Side-chain replacements in a minibinder against a PqqD family chaperone

The target was a PqqD family peptide modification chaperone.

Target sequence: MSKFIMRHPDLLAVPMDGDLVMMSISQGRYYGINPVGAIIWETLQTPQTMEQLYQAVVAEFAVDAETCANDVQSFITQLLDAQIVQYA

Starting binder sequence: DEEEEEEEEDEEGEGGPFGNPDADMAEVIRFHRRLARALRRTYPDYARRLRPFIRQLRRARRAGDRARFQAILAEIRALLAEVLEVQQQ

In silico complex, binder last:
């Protein structure tokens, strides 16, 4: 029953050693994305649920699950607000 | 290929709009240098095409020429739209 999240088609994203450089071509805005966001973006090569994104971050960084969950949720909310990602 | 001078004000997060000539211009230039380096592996032709624009941005910043700076950014945006089109094929 979880909704799927996908990349927004207007975003140019280029990964760089665990960081992500992103730009909204239509808005002329650009974003510095930390290594957690880079993993999320790479995982979104195909649509994913929030839980799948959470698991991908935990698997990659082996961080505390409670801290990771808060960071991931907050970060995805920011990405949705900025139209970097969208619900499918 | 100039070394980054390590700007005193390193901002992370949402993104730098095109507007404030002193702080925003330096941030915009640093972003595009990072972008050119990142593009080298995946889109080397576009990275090569981007570098002359970065040099032009620096010249416009040195001259305090906001109109020229914005015009160069418009050229860069058109270039990056081509990259986005290729990425989505």

All structures here were computed, and every effect reported rests on a model's assessment of the interface rather than on measurement.

The first variant made R34N, L39A, A81R and Q88H in the starting binder, which served as the template. On binder helix 1, Arg34 had rested against target Met16 and Leu39 against target Val14. On helix 3, Ala81 had no stable partner, while Gln88 hydrogen-bonded to the backbone of target Pro9. Predicted affinity fell, and the model could not place the variant reliably. Shortening residues 34 and 39 may have uncovered a nonpolar patch on the target's strands.

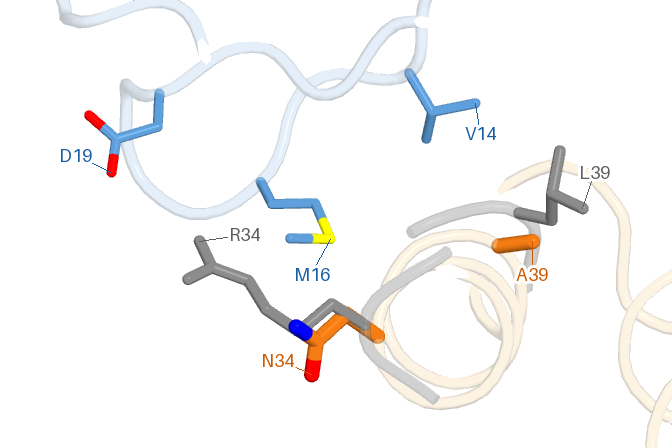
R34N and L39A near target Val14, Met16 and Asp19, with old side chains gray, new ones orange and target residues blue. These views use one predicted model apiece and draw its polar contacts as dashes; the text goes by what most predictions agree on, which may be fewer bonds.

G15V, F31M and L39Y came next. Binder Gly15, in a loop, had grazed target Arg29, Tyr30 and Tyr31. Phe31 had lain against target Met23 and Tyr30, and Leu39 against target Val14. The calculation disfavored this variant and gave it no dependable pose. Methionine lacks a flat ring to lay against Tyr30, and tyrosine may suit Val14 less than leucine does, though neither replacement was isolated.

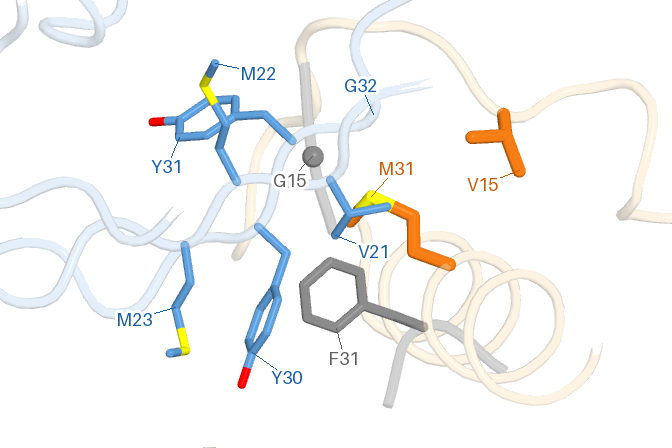
F31M and G15V with target Val21, Met23, Tyr30 and Tyr31.

E27D shortened an acidic residue on binder helix 1 that had only brushed target Tyr30. Predicted affinity was about the same, and the template stayed. The variant's placement was uncertain, but retaining the charge at a marginal contact plausibly changed little.

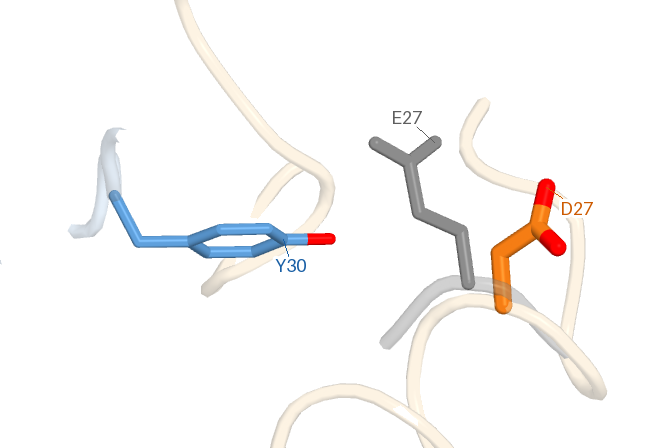
E27D beside target Tyr30.

E27H was combined with H32Q and L80A. Binder Glu27 had skimmed target Tyr30, His32 on the same helix had no lasting contact, and Leu80 on helix 3 had leaned on target Leu12. The result was a large predicted gain, and this variant became the template.

The binder shifted on the target. Gln32 hydrogen-bonded to and lay against target Tyr30, Ala80 met target Met23, and His27 had no regular partner. Binder Phe18 left target Gly28 for a site including Tyr31, Gln78 and Leu79, while binder Phe31 lost target Met23 and binder Leu35 lost target Val14. The smaller residue at 80 may have let the helices settle differently, but the gain belonged to the set as a whole.

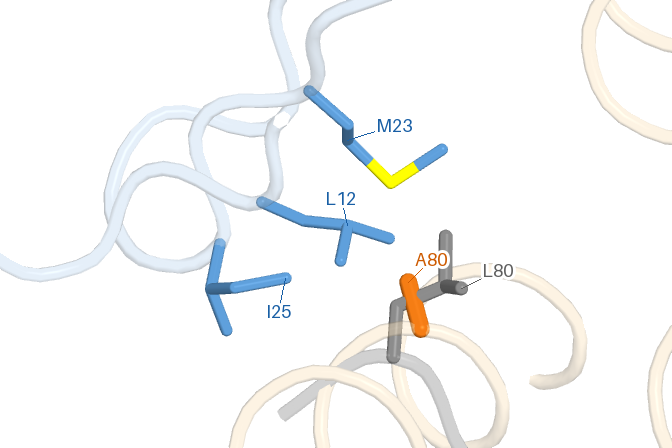
L80A with target Leu12, Met23 and Ile25.

The following variant carried F31I, L35N and L73F. Binder Phe31 had been nestled against target Val21, Tyr30 and Tyr31, Leu35 had covered target Val21, and Leu73 on helix 3 had just reached target Tyr30. It was a far poorer predicted binder, with no trustworthy pose. Removing the ring and putting a polar amide beside Val21 probably weakened the nonpolar face of helix 1.

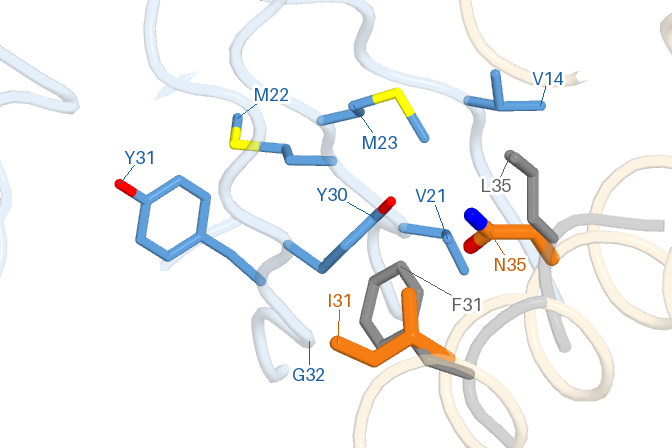
F31I and L35N with target Val14, Val21, Met23, Tyr30 and Tyr31.

F18E was paired with L73V. The binder's loop residue Phe18 had sat among target Tyr31, Ile33, Gln78, Leu79, Ala82 and Ile84, whereas Leu73 had only edged up to target Tyr30. Predicted affinity rose, and both replacements entered the template. Glu18 held no consistent contact, Val73 still grazed Tyr30, and binder Pro21 came away from target Arg29. These contacts did not explain the gain, but they showed that a well-surrounded aromatic residue could be dispensable.

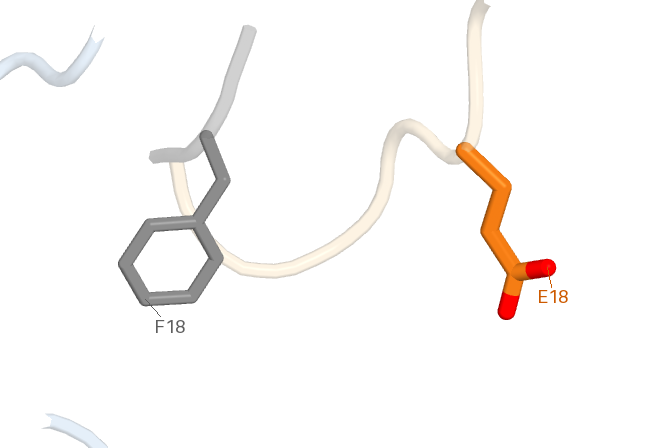
F18E, with no target residue near enough to be drawn.

E14F, A71E, A80L and V83I were then made together. Binder Glu14, in a loop, and Ala71, on helix 3, had no stable target contacts. Ala80 had touched target Met23, and Val83 target Leu12. A large predicted loss followed, and no pose was convincing. Enlarging both contact residues on helix 3 may have crowded the target's strands.

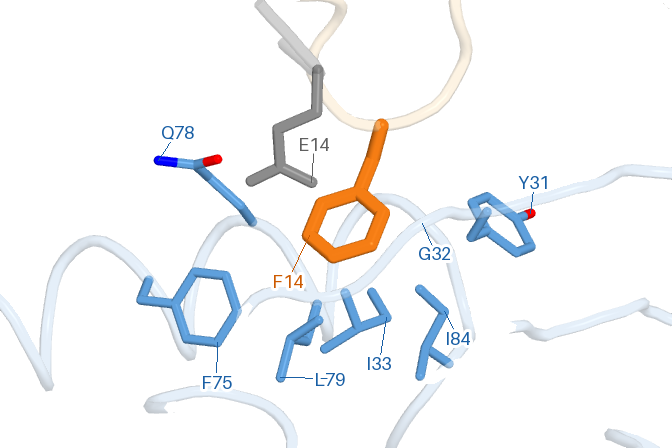
E14F with target Tyr31, Ile33, Phe75, Gln78 and Leu79.

Another variant joined A80L to E11D, A36K and G64N. Of the old binder residues, only Ala80 had a regular partner, target Met23. Glu11 and Gly64 lay in loops, and Ala36 on helix 1. The calculation strongly disfavored the combination. Leu80 reached target Leu12 as well as Met23, and binder Arg77 also met Met23, while the other new residues made no lasting contact. Added contacts were thus no guarantee of a better fit. Leucine may have propped helix 3 in a poorer position, although the other replacements could have affected the fold.

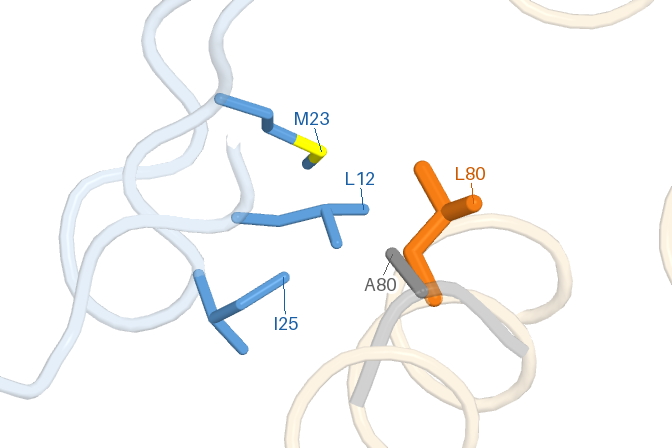
A80L with target Leu12, Met23 and Ile25.

N20S altered a binder loop residue that had no persistent contact with the target. The calculation was essentially indifferent, and the template was kept. Ser20 found no partner either, as might be expected of a swap between small polar residues facing solvent.

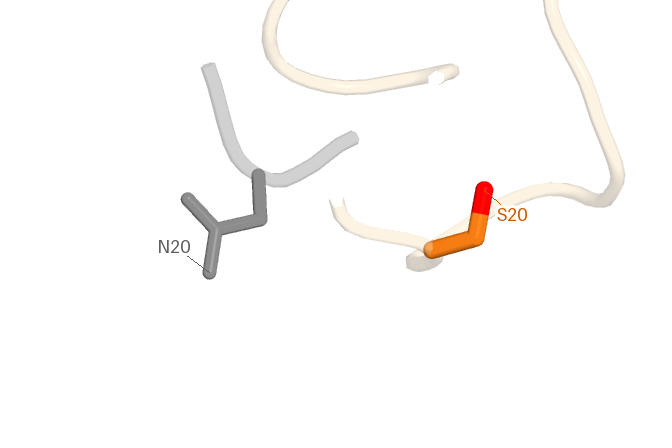
N20S, with no target residue within drawing range.

N20D put a negative charge in place of the same unengaged binder asparagine. Predicted affinity again held level, so Asn20 stayed. Asp20 formed no stable contact, which suggested that charge mattered little here in this template.

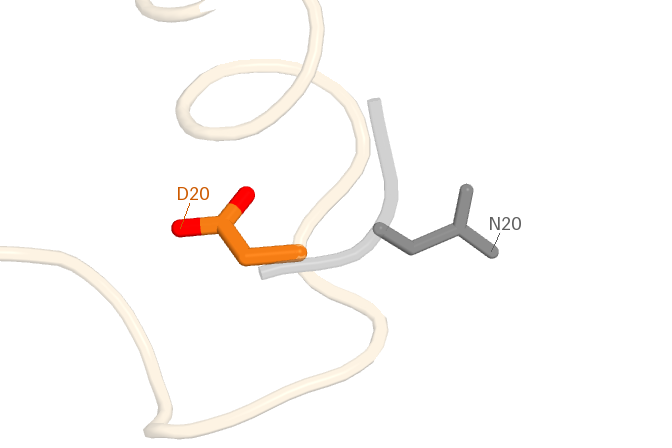
N20D, shown without target residues because none lay close enough.

F31Y, Q32E, A38V and R77Y changed two binder helices. Phe31 had pressed on target Val21 and Tyr30, Gln32 by now only brushed target Met23 and Tyr30, and Ala38 had fitted against target Val14, Met16 and Val21. Arg77, on helix 3, had hydrogen-bonded to the backbone of target Ile25 and Ser26 and lain across Gly28. Predicted affinity fell sharply, leaving the pose unresolved. Tyrosine presumably could not reproduce arginine's bonds to that target loop, and valine may have been too bulky at 38.

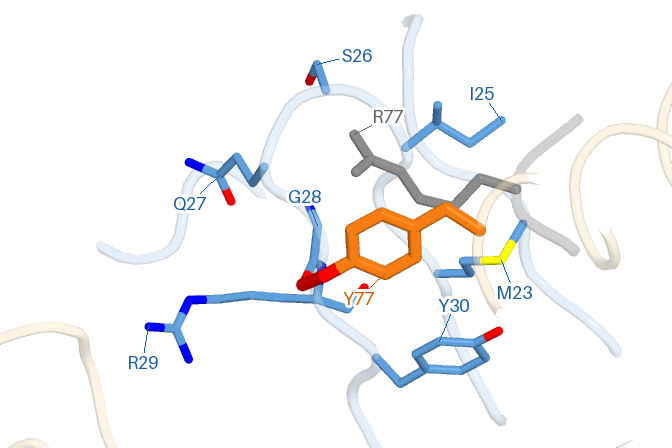
R77Y with target Ile25, Ser26, Gln27 and Gly28.

Next came F31V, L39E and R77L. Binder Phe31 had contacted target Val21 and Tyr30, Leu39 had covered target Val14, and Arg77 had held the backbone of target Ile25 and Ser26. This was a much poorer predicted binder, and its position could not be settled. Each replacement offered a plausible cause: valine supplied less surface, glutamate brought charge to a nonpolar contact, and leucine's side chain could donate no hydrogen bonds.

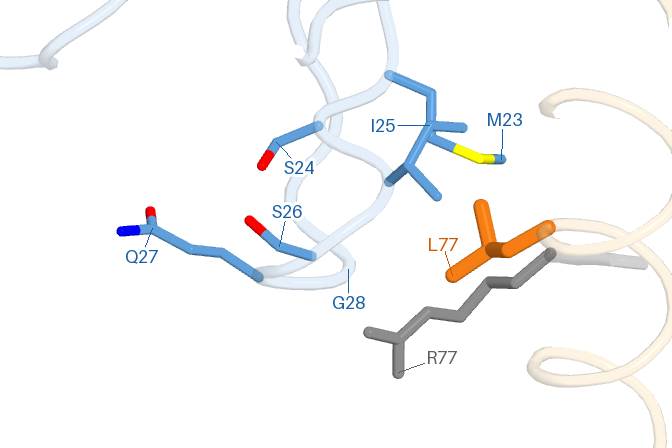
R77L with target Met23, Ile25, Ser26 and Gly28.

R34I, A80Y and V83W replaced binder residues that had rested on target Val21, Met23 and Leu12, respectively. The variant was heavily disfavored by the calculation, which found no reliable arrangement. Two large rings on helix 3 probably needed more room than the target offered, and isoleucine lacked arginine's reach and charge.

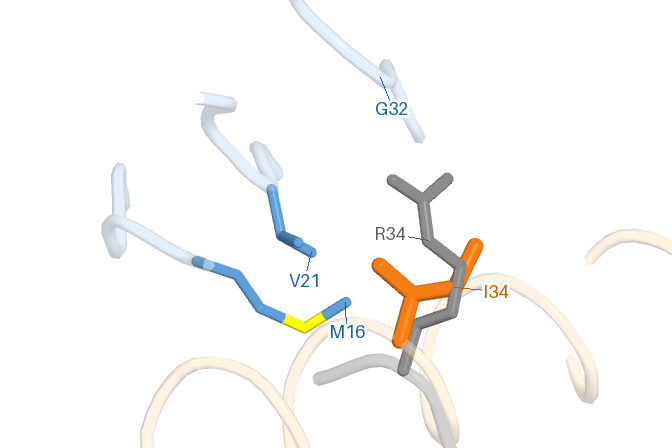
R34I with target Met16, Val21 and Gly32.

V28Q was tried alone, at a position on binder helix 1 where valine had lightly touched target Tyr30. It produced a large predicted loss. The binder took a different pose, with Gln28 hydrogen-bonded to the backbone of target Ile25 and Ser26. Since binder Arg77 had used that same site, the glutamine may have competed for it and drawn the binder into a less favorable arrangement.

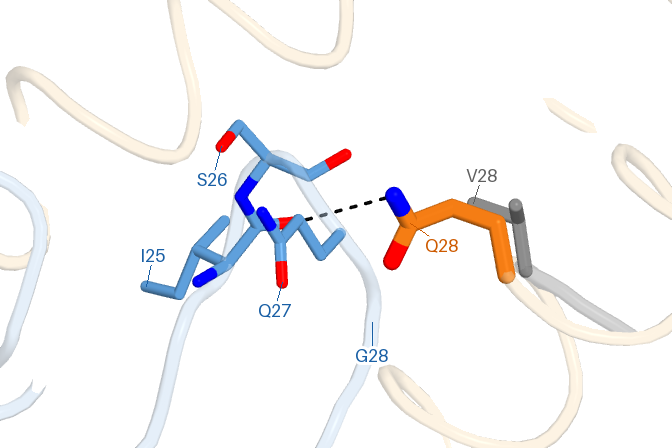
V28Q with target Ile25, Ser26, Gln27 and Gly28.

V28Q was also tested with N20S, D24P and P52A. Binder Val28 had grazed target Tyr30, while loop residues Asn20 and Asp24 and helix 2 residue Pro52 had no regular partners. This variant was a better predicted binder, and all its replacements were carried forward.

Here Gln28 merely brushed target Tyr30, and Ser20 skimmed target Gly28, Arg29 and Tyr30. Pro24 and Ala52 made no lasting contact. Binder Glu18 now lay against target Tyr31, and binder Gly19 formed a backbone-to-backbone hydrogen bond with target Tyr30. Pro24 may have helped shape the loop for this pairing, though it was never tested alone. Since N20S by itself had been neutral and V28Q unfavorable in the calculation, context evidently mattered.

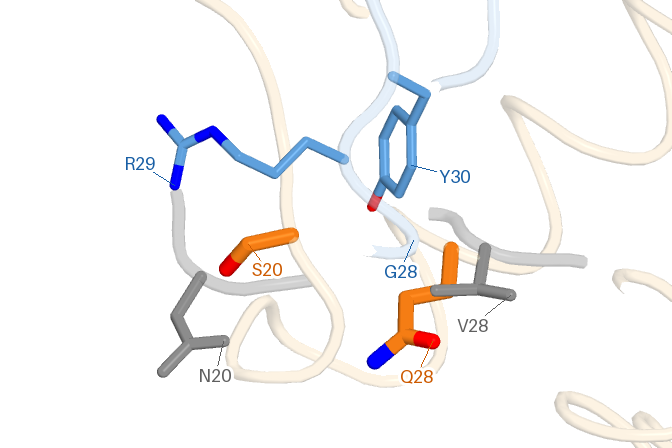
N20S and V28Q with target Gly28, Arg29 and Tyr30.

R34Q and R77S removed two binder arginines. Arg34 had lain along target Met16 and Val21 and formed a salt bridge with Asp19. Arg77 had bonded to the backbone of target Ile25 and Ser26 and rested on Gly28. Predicted affinity dropped steeply, and no dependable pose emerged. Glutamine could not supply the salt bridge, and serine was probably too short to reach the target loop.

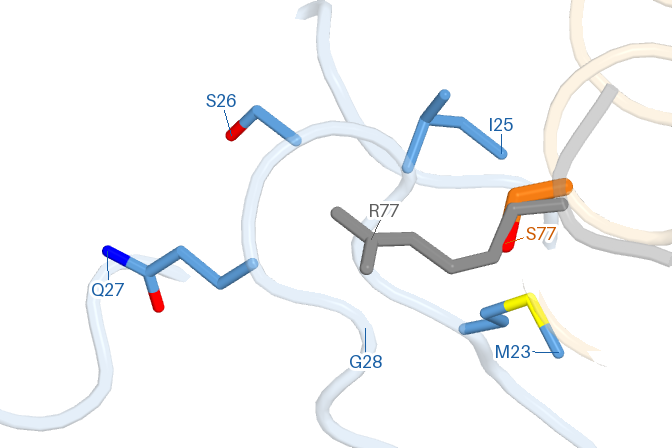
R77S with target Met23, Ile25, Ser26 and Gly28.

A23V was paired with R77A. Binder Ala23, in a loop, had made glancing contact with target Tyr30, and Arg77 had gripped the target's backbone at Ile25 and Ser26. The predicted loss was large, and the placement uncertain. Losing the arginine's hydrogen bonds was the likelier cause, since every variant lacking Arg77 had fared badly, although each carried other replacements too.

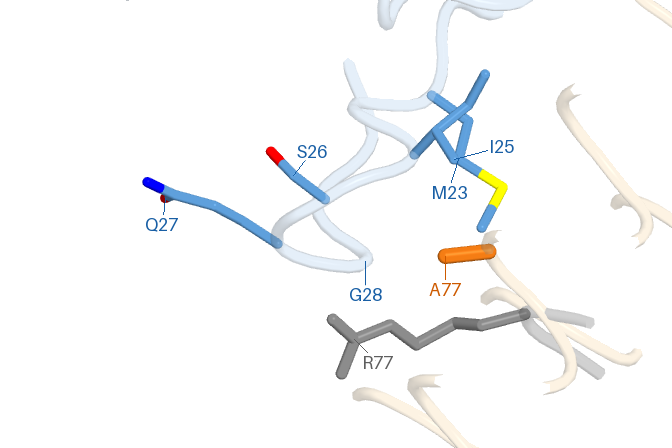
R77A with target Met23, Ile25, Ser26 and Gly28.

P17G replaced a binder loop proline that had no stable target contact. The calculation favored it, and it became the template. Gly17 lightly touched target Tyr30, Tyr31 and Gly32. Such faint contacts explained little, but glycine's flexibility may have let the neighboring backbone lie more comfortably along the target strand.

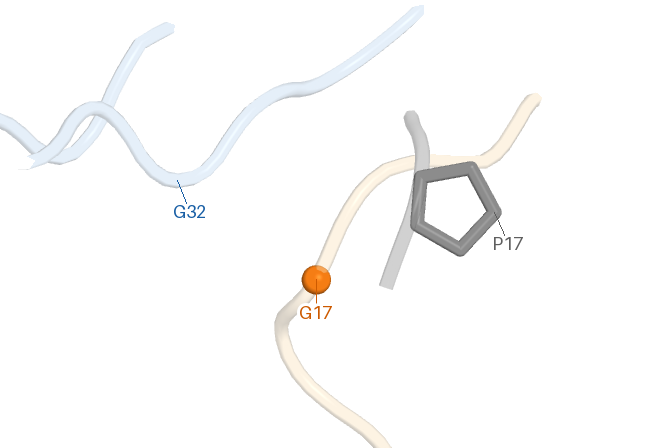
P17G beside target Gly32.

That variant was the best overall, a far better predicted binder than the start, with a confidently modelled interface. It carried P17G, F18E, N20S, D24P, E27H, V28Q, H32Q, P52A, L73V and L80A.

Final binder sequence: DEEEEEEEEDEEGEGGGEGSPDAPMAHQIRFQRRLARALRRTYPDYARRLRAFIRQLRRARRAGDRARFQAIVAEIRALAAEVLEVQQQ

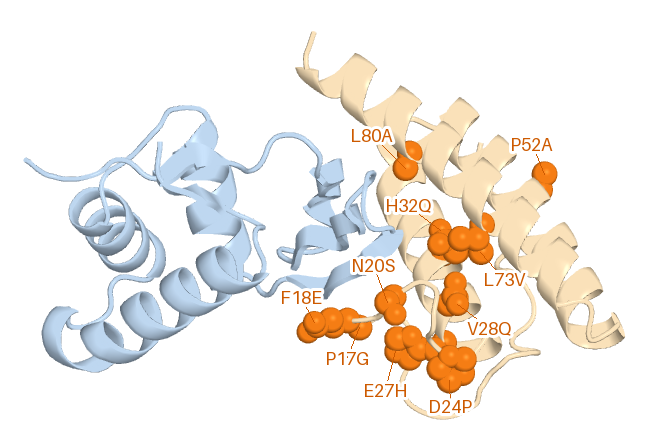
The final complex, with the target pale blue, the binder pale orange and side chains that differ from the start as orange spheres.

Taken together, the predictions favored nonpolar cover for the target's strands, bordered by polar contacts. On binder helix 1, this meant an aromatic Phe31 against target Val21, Met23 and Tyr30, aliphatic Leu35 and Leu39 on target Val21 and Val14, and a small Ala38 among target Val14, Met16 and Val21. On helix 3, Val83 and Leu84 covered target Leu12, and a small residue was preferred at 80.

At the borders, the predictions favored long polar side chains: binder Arg77 for the backbone of target Ile25 and Ser26, and binder Arg34 for target Asp19. Binder Gln87, never varied, bonded to the backbone of target Ala13. Target Tyr30 received hydrogen bonds from binder His27 and from the backbone of binder Gly19. That binder loop did best with glycine at 17, and in the final model its Glu18 formed a salt bridge with target Arg29.

The calculations disfavored variants that replaced either arginine or Phe31, put polar residues at 35 or 39, or added bulk at 38, 80 or 83. Most of those replacements were made in groups, so the overall pattern was firmer than the verdict on any single position.